Engineer: The target is the ribonuclease P protein component.

Target sequence: MSQDFSREKRLLTPRHFKAVFDSPTGKVPGKNLLILARENGLDHPRLGLVIGKKSVKLAVQRNRLKRLMRDSFRLNQQLLAGLDIVIVARKGLGEIENPELHQHFGKLWKRLARSRPTPAVTANSAGVDSQDA

Starting binder sequence: MTPEERRVARRARRAQRRFHRRIRAEGLSDRSPTVLSQLYAESPEVEAFTELAELNPKAAARLFEDLMRALQQ

Modelled complex:
């Protein structure tokens, strides 16, 4: 089950990881971290985590952060649908306690969703929205 | 690029060469691209990459592509 298709669909491959950095559609800096995202054309989000040993030295803290980030991502999947997302940890992130991190990610996800391109309103030329146009 | 971006990019390239050298020395060259990418993401060498990504994400993406290509040699 560690090689489940569903799990692989939630992971970023090197190609998709590169694409997030090459052509991001959203970039949200936060306290001791950075979130980059790119529209993926799917009905679900994908997540990649960059938690370097120099930024978060203790393995227990890196594991705590991975678990918290994956949980926050999972709880917000509907809001994040259609995005490939990379969370980049910076120094100091491992020293932030869980309640504060949960609050931060909640705000960051909303900011990320607001930075997405809004679908163009192409139907207005067809008169579908005649009273508001 | 700005002078700061060029400085960080040079550091990132040097760090990636160190990472590649360590992968070869530890006999890990035949691991999958996904495993190699994860090893890099958790390495000390990723720090310069993340600094570049904050300043110039496209340049960071290019350096990452170069690393992954080099690891396939």
């Amino acid at each position: 089950m560690s090689q489940d298709f569903s799990r692989e669909k939630r992971l970023l491959t090197p190609r998709h990881f590169k694409a997030v950095f090459d052509s991001p559609t959203g970039k949200v800096p936060g306290k001791n971290l950075l979130i980059l995202a790119r529209e993926n054309g799917l009905d679900h989000p994908r997540l990649g985590l960059v938690i370097g040993k120099k930024s978060v030295k203790l393995a227990v803290q890196r594991n705590r952060l991975k678990r918290l980030m994956r949980d926050s991502f999972r709880l917000n999947q509907q809001l994040l649908a259609g995005l490939d997302i990379v969370i980049v940890a910076r120094k100091g992130l491992g020293e932030i306690e869980n309640p504060e991190l949960h609050q931060h990610f909640g705000k960051l996800w909303k900011r990320l969703a607001r930075s997405r391109p809004t679908p163009a309103v192409t139907a207005n030329s067809a008169g579908v929205d005649s009273q508001d146009a | 690029m700005t002078p700061e971006e060029r400085r960080v990019a040079r550091r990132a390239r040097r760090a990636q060469r160190r990472f590649h050298r360590r992968i070869r020395a530890e006999g890990l060259s035949d691991r999958s691209p996904t495993v190699l990418s994860q090893l890099y993401a958790e390495s000390p060498e990723v720090e310069a990459f993340t600094e570049l990504a904050e300043l110039n994400p496209k340049a960071a993406a290019r350096l990452f592509e170069d690393l992954m290509r080099a690891l396939q040699q």

All structures and binding effects discussed here are computed, not measured.

What does P33V do in the first trial?

Analyst: P33, in the binder's second helix, only grazes target P14. The mutation ranks worse, so the starting design remains the parent sequence. No reliable bound arrangement emerges with valine, and such a faint original contact does not explain the loss.

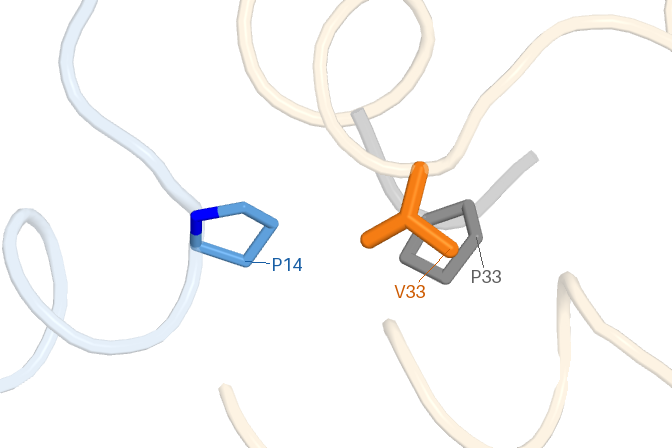
Binder mutation P33V near target P14, with the old side chain in gray, the new one in orange and target residues in blue. The close-ups each come from a single predicted structure, whose polar contacts are dashed; the text counts only contacts that most of the models share.

Engineer: What about P44A, in the third helix?

Analyst: The proline rests against target K54. With alanine, the design is predicted to bind far better and becomes the parent sequence. A44 keeps that contact, while binder A41 gains a backbone-to-backbone hydrogen bond with target I51, and binder E47 gains hydrogen bonds to target S55. Proline restricts backbone geometry, so removing it may let this stretch settle against the target.

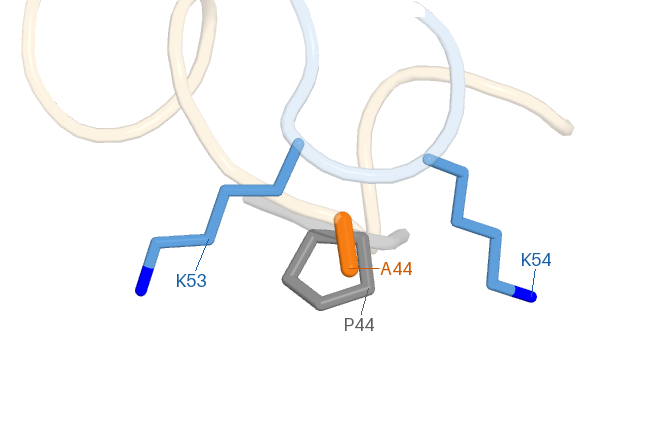
Binder mutation P44A beside target K53 and K54.

Engineer: How does P57K/K58Y fare on that background?

Analyst: Both sit in the fourth helix, where P57 brushes target F21 and D22, and K58 forms a salt bridge with D22. The pair ranks far worse and is dropped. The variant cannot be placed on the target with any certainty. Losing the charge pair or altering the helix near the proline could be responsible, but the two effects are not separated.

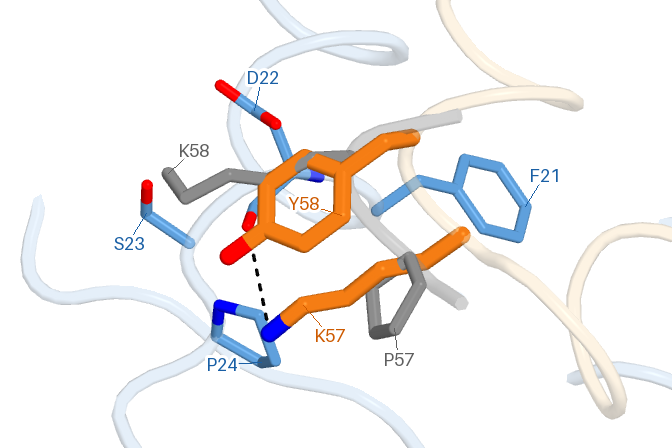
Binder mutations P57K/K58Y with target F21, D22, S23 and P24.

Engineer: And changing only the lysine, with K58D?

Analyst: This reverses the charge that pairs with target D22. Predicted binding is greatly reduced, and K58 stays. The aspartate puts a negative charge close to D22, and that repulsion probably outweighs new contacts from binder T34 to the target's L12 backbone and from binder P57 to D22.

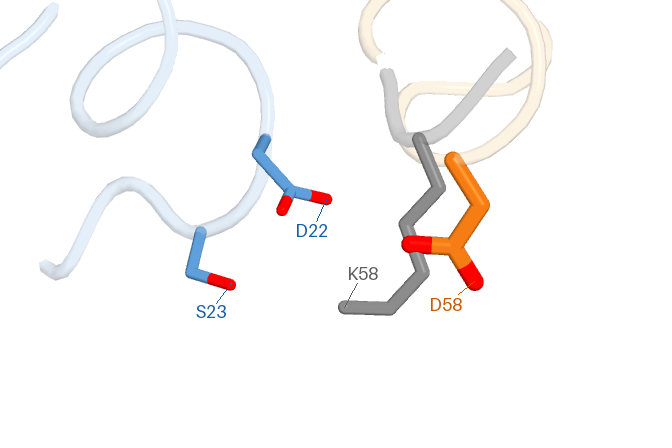
Binder mutation K58D next to target D22 and S23.

Engineer: What happens with E54R/A61K?

Analyst: Binder E54 makes a salt bridge with target R90, and binder A61 nestles against target K18 and D22. Together the mutations are predicted to be strongly deleterious, and neither is kept. No dependable complex is modelled. Each puts a long, positive side chain near a positive target residue, so repulsion or crowding at either site is plausible.

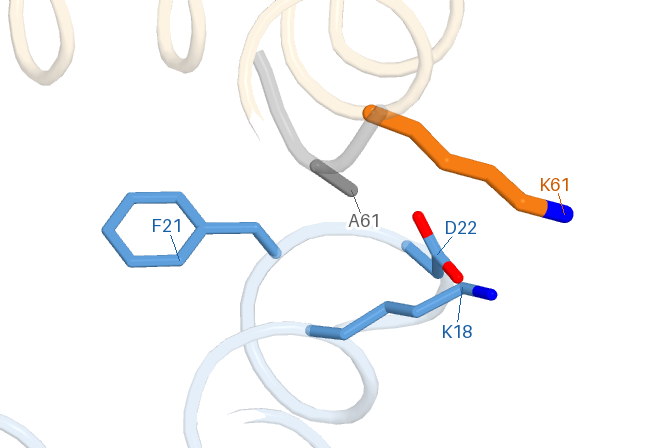
Binder mutation A61K among target K18, F21 and D22.

Engineer: How about E42W/F64I?

Analyst: E42, in the second helix, lies against target K66 and forms a salt bridge with it. F64, in the fourth, contacts target P14, F17 and K18. This variant ranks far worse than the parent sequence and is set aside. It has no well-defined binding position. It gives up both a charge pair and an aromatic ring, and either loss might matter.

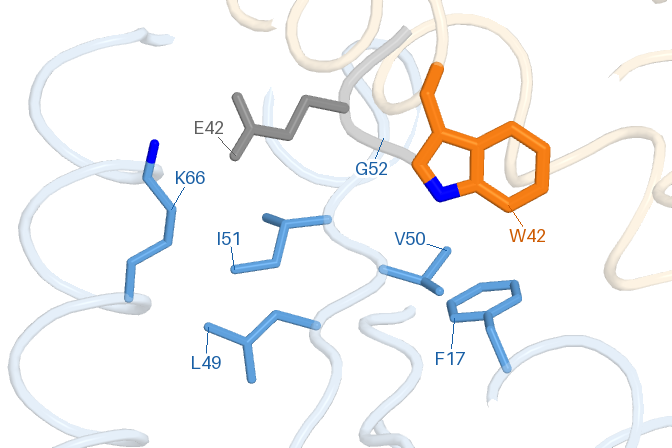
Binder mutation E42W, overlaid on the earlier design's pose, with target F17, V50, I51 and K66 among the residues shown.

Engineer: What does A61W do by itself?

Analyst: The alanine's methyl group sits against target K18 and D22. With tryptophan, the design is predicted to bind far worse, so alanine is retained. No convincing bound structure results. The likely reason is too little room for a large side chain, which would also fit the earlier variant containing A61K.

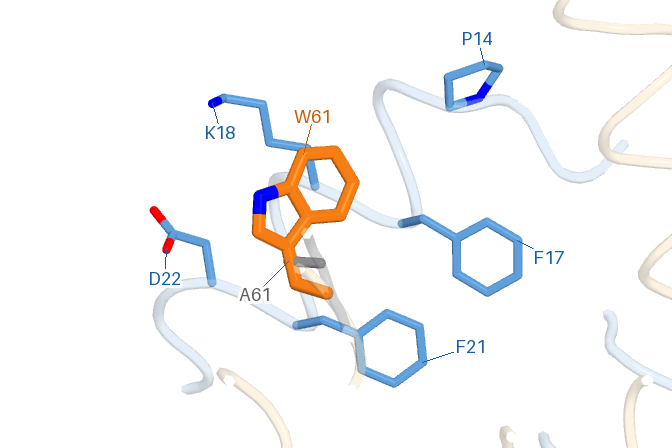
Binder mutation A61W with target P14, F17, K18, F21 and D22.

Engineer: What comes of T34S/E54F?

Analyst: Binder T34 makes only glancing contact with target P14, while E54 pairs with target R90. Predicted binding is greatly improved, and both mutations enter the parent sequence. S34 hydrogen-bonds to the backbone of target L12, and F54 lies against target L34 and R90. Binder A61 also reaches target F21, although binder E47 loses its hydrogen bonds to target S55. An aromatic ring can cover both a leucine and an arginine, which may be worth more than an exposed salt bridge, but this trial alone cannot divide the credit.

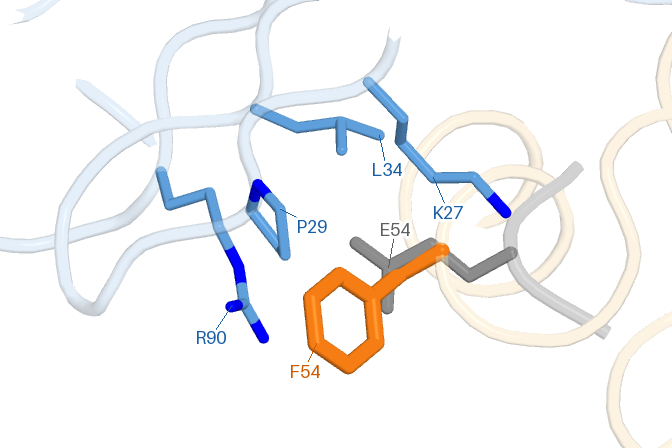
Binder mutation E54F with target K27, P29, L34 and R90.

Engineer: What is the effect of F49R?

Analyst: F49, in the third helix, leans on target F21. Arginine there ranks far worse, and the phenylalanine stays. The binder's placement becomes uncertain, probably because a charged group is a poor substitute for a ring on this hydrophobic patch.

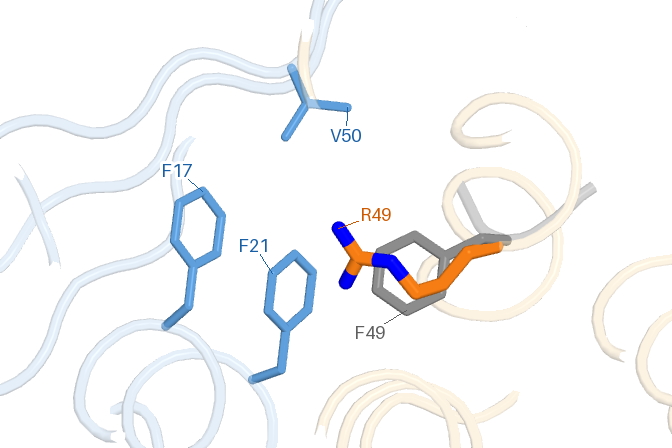
Binder mutation F49R near target F17, F21 and V50.

Engineer: Suppose S34T puts the threonine back?

Analyst: The serine's contact is its hydrogen bond to the backbone of target L12. The reversion is predicted to be neutral, so the parent sequence keeps S34. Threonine rests against L12 instead. Since either residue serves about equally well, E54F appears to account for the large gain from T34S/E54F.

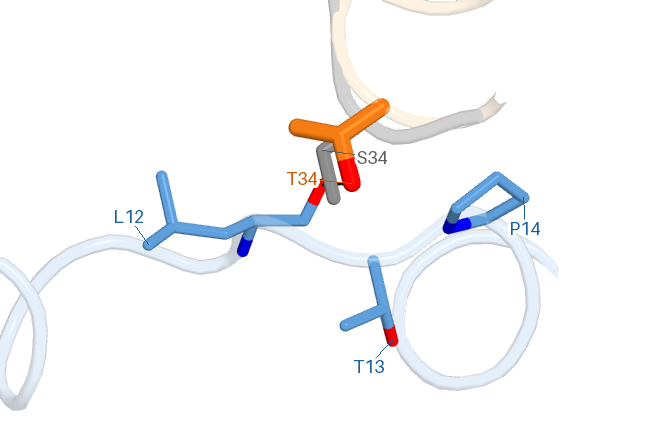
Binder mutation S34T beside target L12, T13 and P14.

Engineer: How does F64L compare with the parent sequence?

Analyst: The ring of F64 spans target P14, F17 and K18. The leucine variant is predicted to bind worse and is not carried forward. L64 still touches F17 and K18 but no longer P14, though binder S37 picks up a contact there. Hydrophobic character alone seems insufficient, with the broader ring covering this surface more fully.

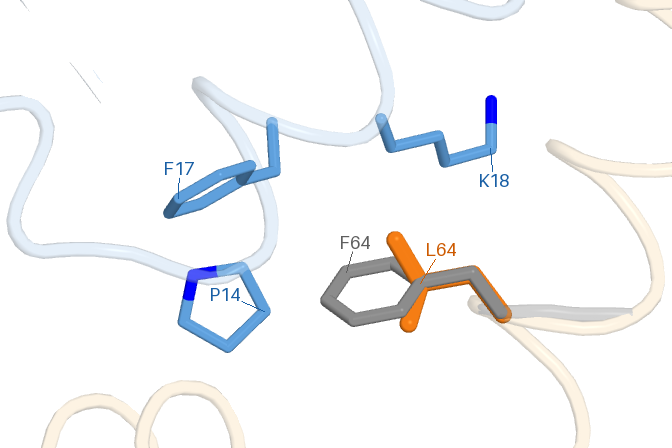
Binder mutation F64L with target P14, F17 and K18.

Engineer: And K58R/E65Y?

Analyst: In the current parent sequence, K58 only skims target F21 and D22, while E65 lies along target K18 and forms a salt bridge with it. Predicted binding is sharply reduced, so both mutations are discarded. R58 makes a salt bridge with D22, and Y65 still touches K18 but cannot pair with its charge. Losing that pairing is a reasonable suspect, although neither mutation is tested alone.

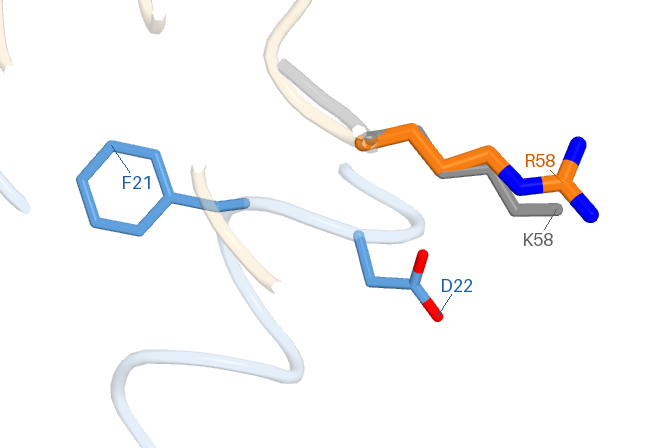
Binder mutation K58R near target F21 and D22.

Engineer: What does A44P do in this setting?

Analyst: A44 sits against target K54. Restoring proline ranks far worse, and alanine remains. P44 touches both target K53 and K54, while binder A61 loses its contact with target K18. Taken with P44A, this suggests that backbone geometry matters more here than how much the side chain touches.

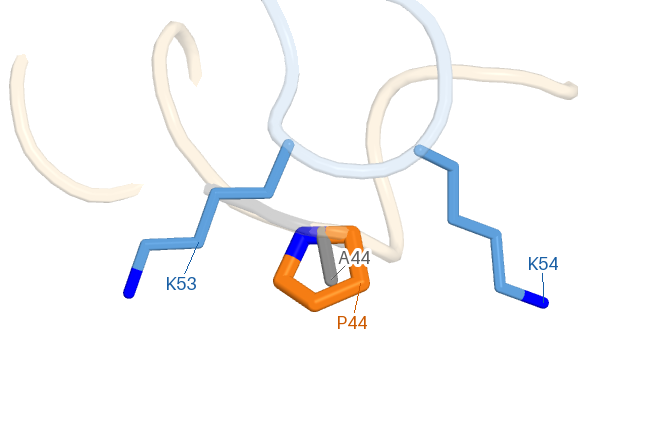
Binder mutation A44P alongside target K53 and K54.

Engineer: What about A41F, in the second helix?

Analyst: A41 touches target V50 and shares a backbone hydrogen bond with target I51. The mutation is predicted to be beneficial and joins the parent sequence. F41 preserves both interactions and extends to target F17, while binder P57 gains contact with target L36. The ring probably fills hydrophobic space that alanine leaves open.

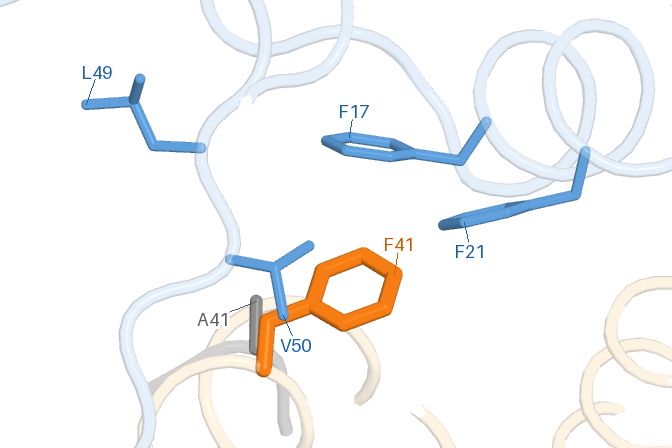
Binder mutation A41F with target F17, F21, L49 and V50.

Engineer: How does A53Y turn out?

Analyst: A53, in the third helix, rests on target F21. Predicted binding is essentially unchanged, so alanine is kept. The tyrosine contacts target F21 and L36 and hydrogen-bonds to the F21 backbone. Binder F41 and F64 also reach F21, and binder K58 hydrogen-bonds to target S23. However, binder T50 loses target V88, and binder P57 loses L36. The gains and losses may simply cancel.

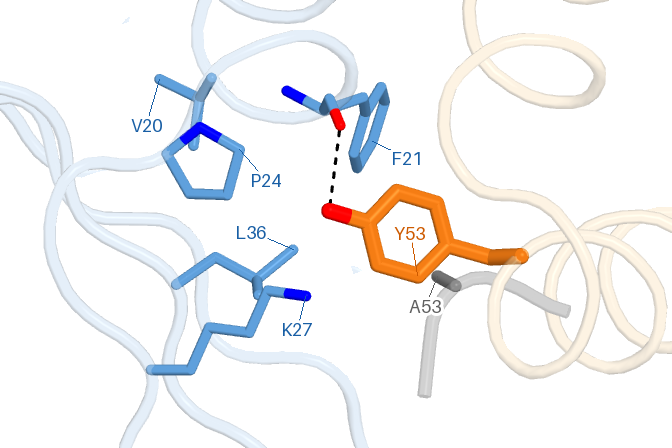
Binder mutation A53Y among target V20, F21, P24, K27 and L36.

Engineer: What happens with F41M/L55F?

Analyst: F41 contacts target F17 and V50 and has its backbone bond to target I51, whereas binder L55 has no persistent contact with the target. The pair is predicted to bind far worse and is not adopted. M41 keeps the same partners, F55 still makes no lasting contact, and binder P57 loses target L36. These small differences do not readily explain so large a drop, and neither mutation can be singled out.

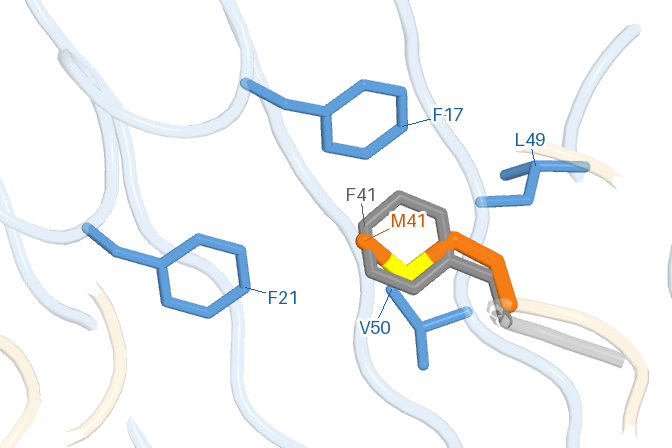
Binder mutation F41M near target F17, F21, L49 and V50.

Engineer: Which design is best overall?

Analyst: It carries T34S/A41F/P44A/E54F, ranks far better than the start and has a confidently predicted interface.

Final sequence: MTPEERRVARRARRAQRRFHRRIRAEGLSDRSPSVLSQLYFESAEVEAFTELAFLNPKAAARLFEDLMRALQQ

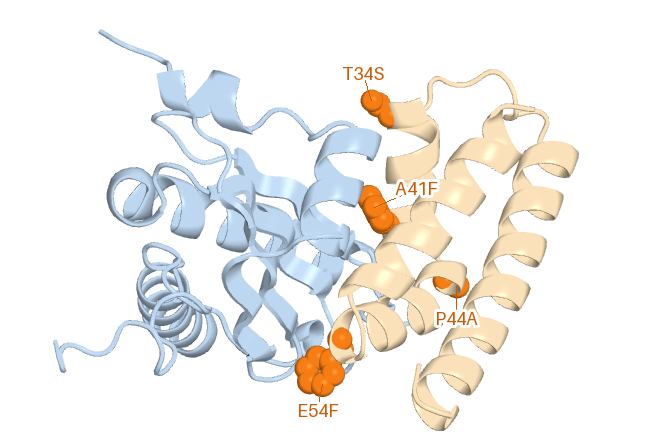
The whole final complex, with the target in pale blue, the binder in pale orange and the side chains changed by T34S/A41F/P44A/E54F as orange spheres.

Engineer: So what does this target want from a binder?

Analyst: The predictions favor aromatic rings on its hydrophobic patches: binder F41 on target F17 and V50, binder F49 on target F21, binder F54 on target P29, L34 and R90, and binder F64 on target P14, F17 and K18. Binder V46, T50 and M68 add contacts with target V50, V88 and P14, respectively, though they are never varied.

They also favor alanine over proline at binder position 44, near the backbone hydrogen bonds that join binder F41 and S43 to target I51 and K53. Binder position 61 seems to need a small side chain, while 34 accepts serine or threonine and 53 accepts alanine or tyrosine.

Around this core, the modelled charges are complementary. Binder E42, E47 and E65 pair with target K66, K91 and K18, and binder K58 pairs with target D22. A salt bridge is not always the best use of a position, as E54F suggests. The predictions argue against a negative charge at binder position 58, arginine at 49, bulk at 61, a smaller aliphatic residue at 64 and valine in place of P33.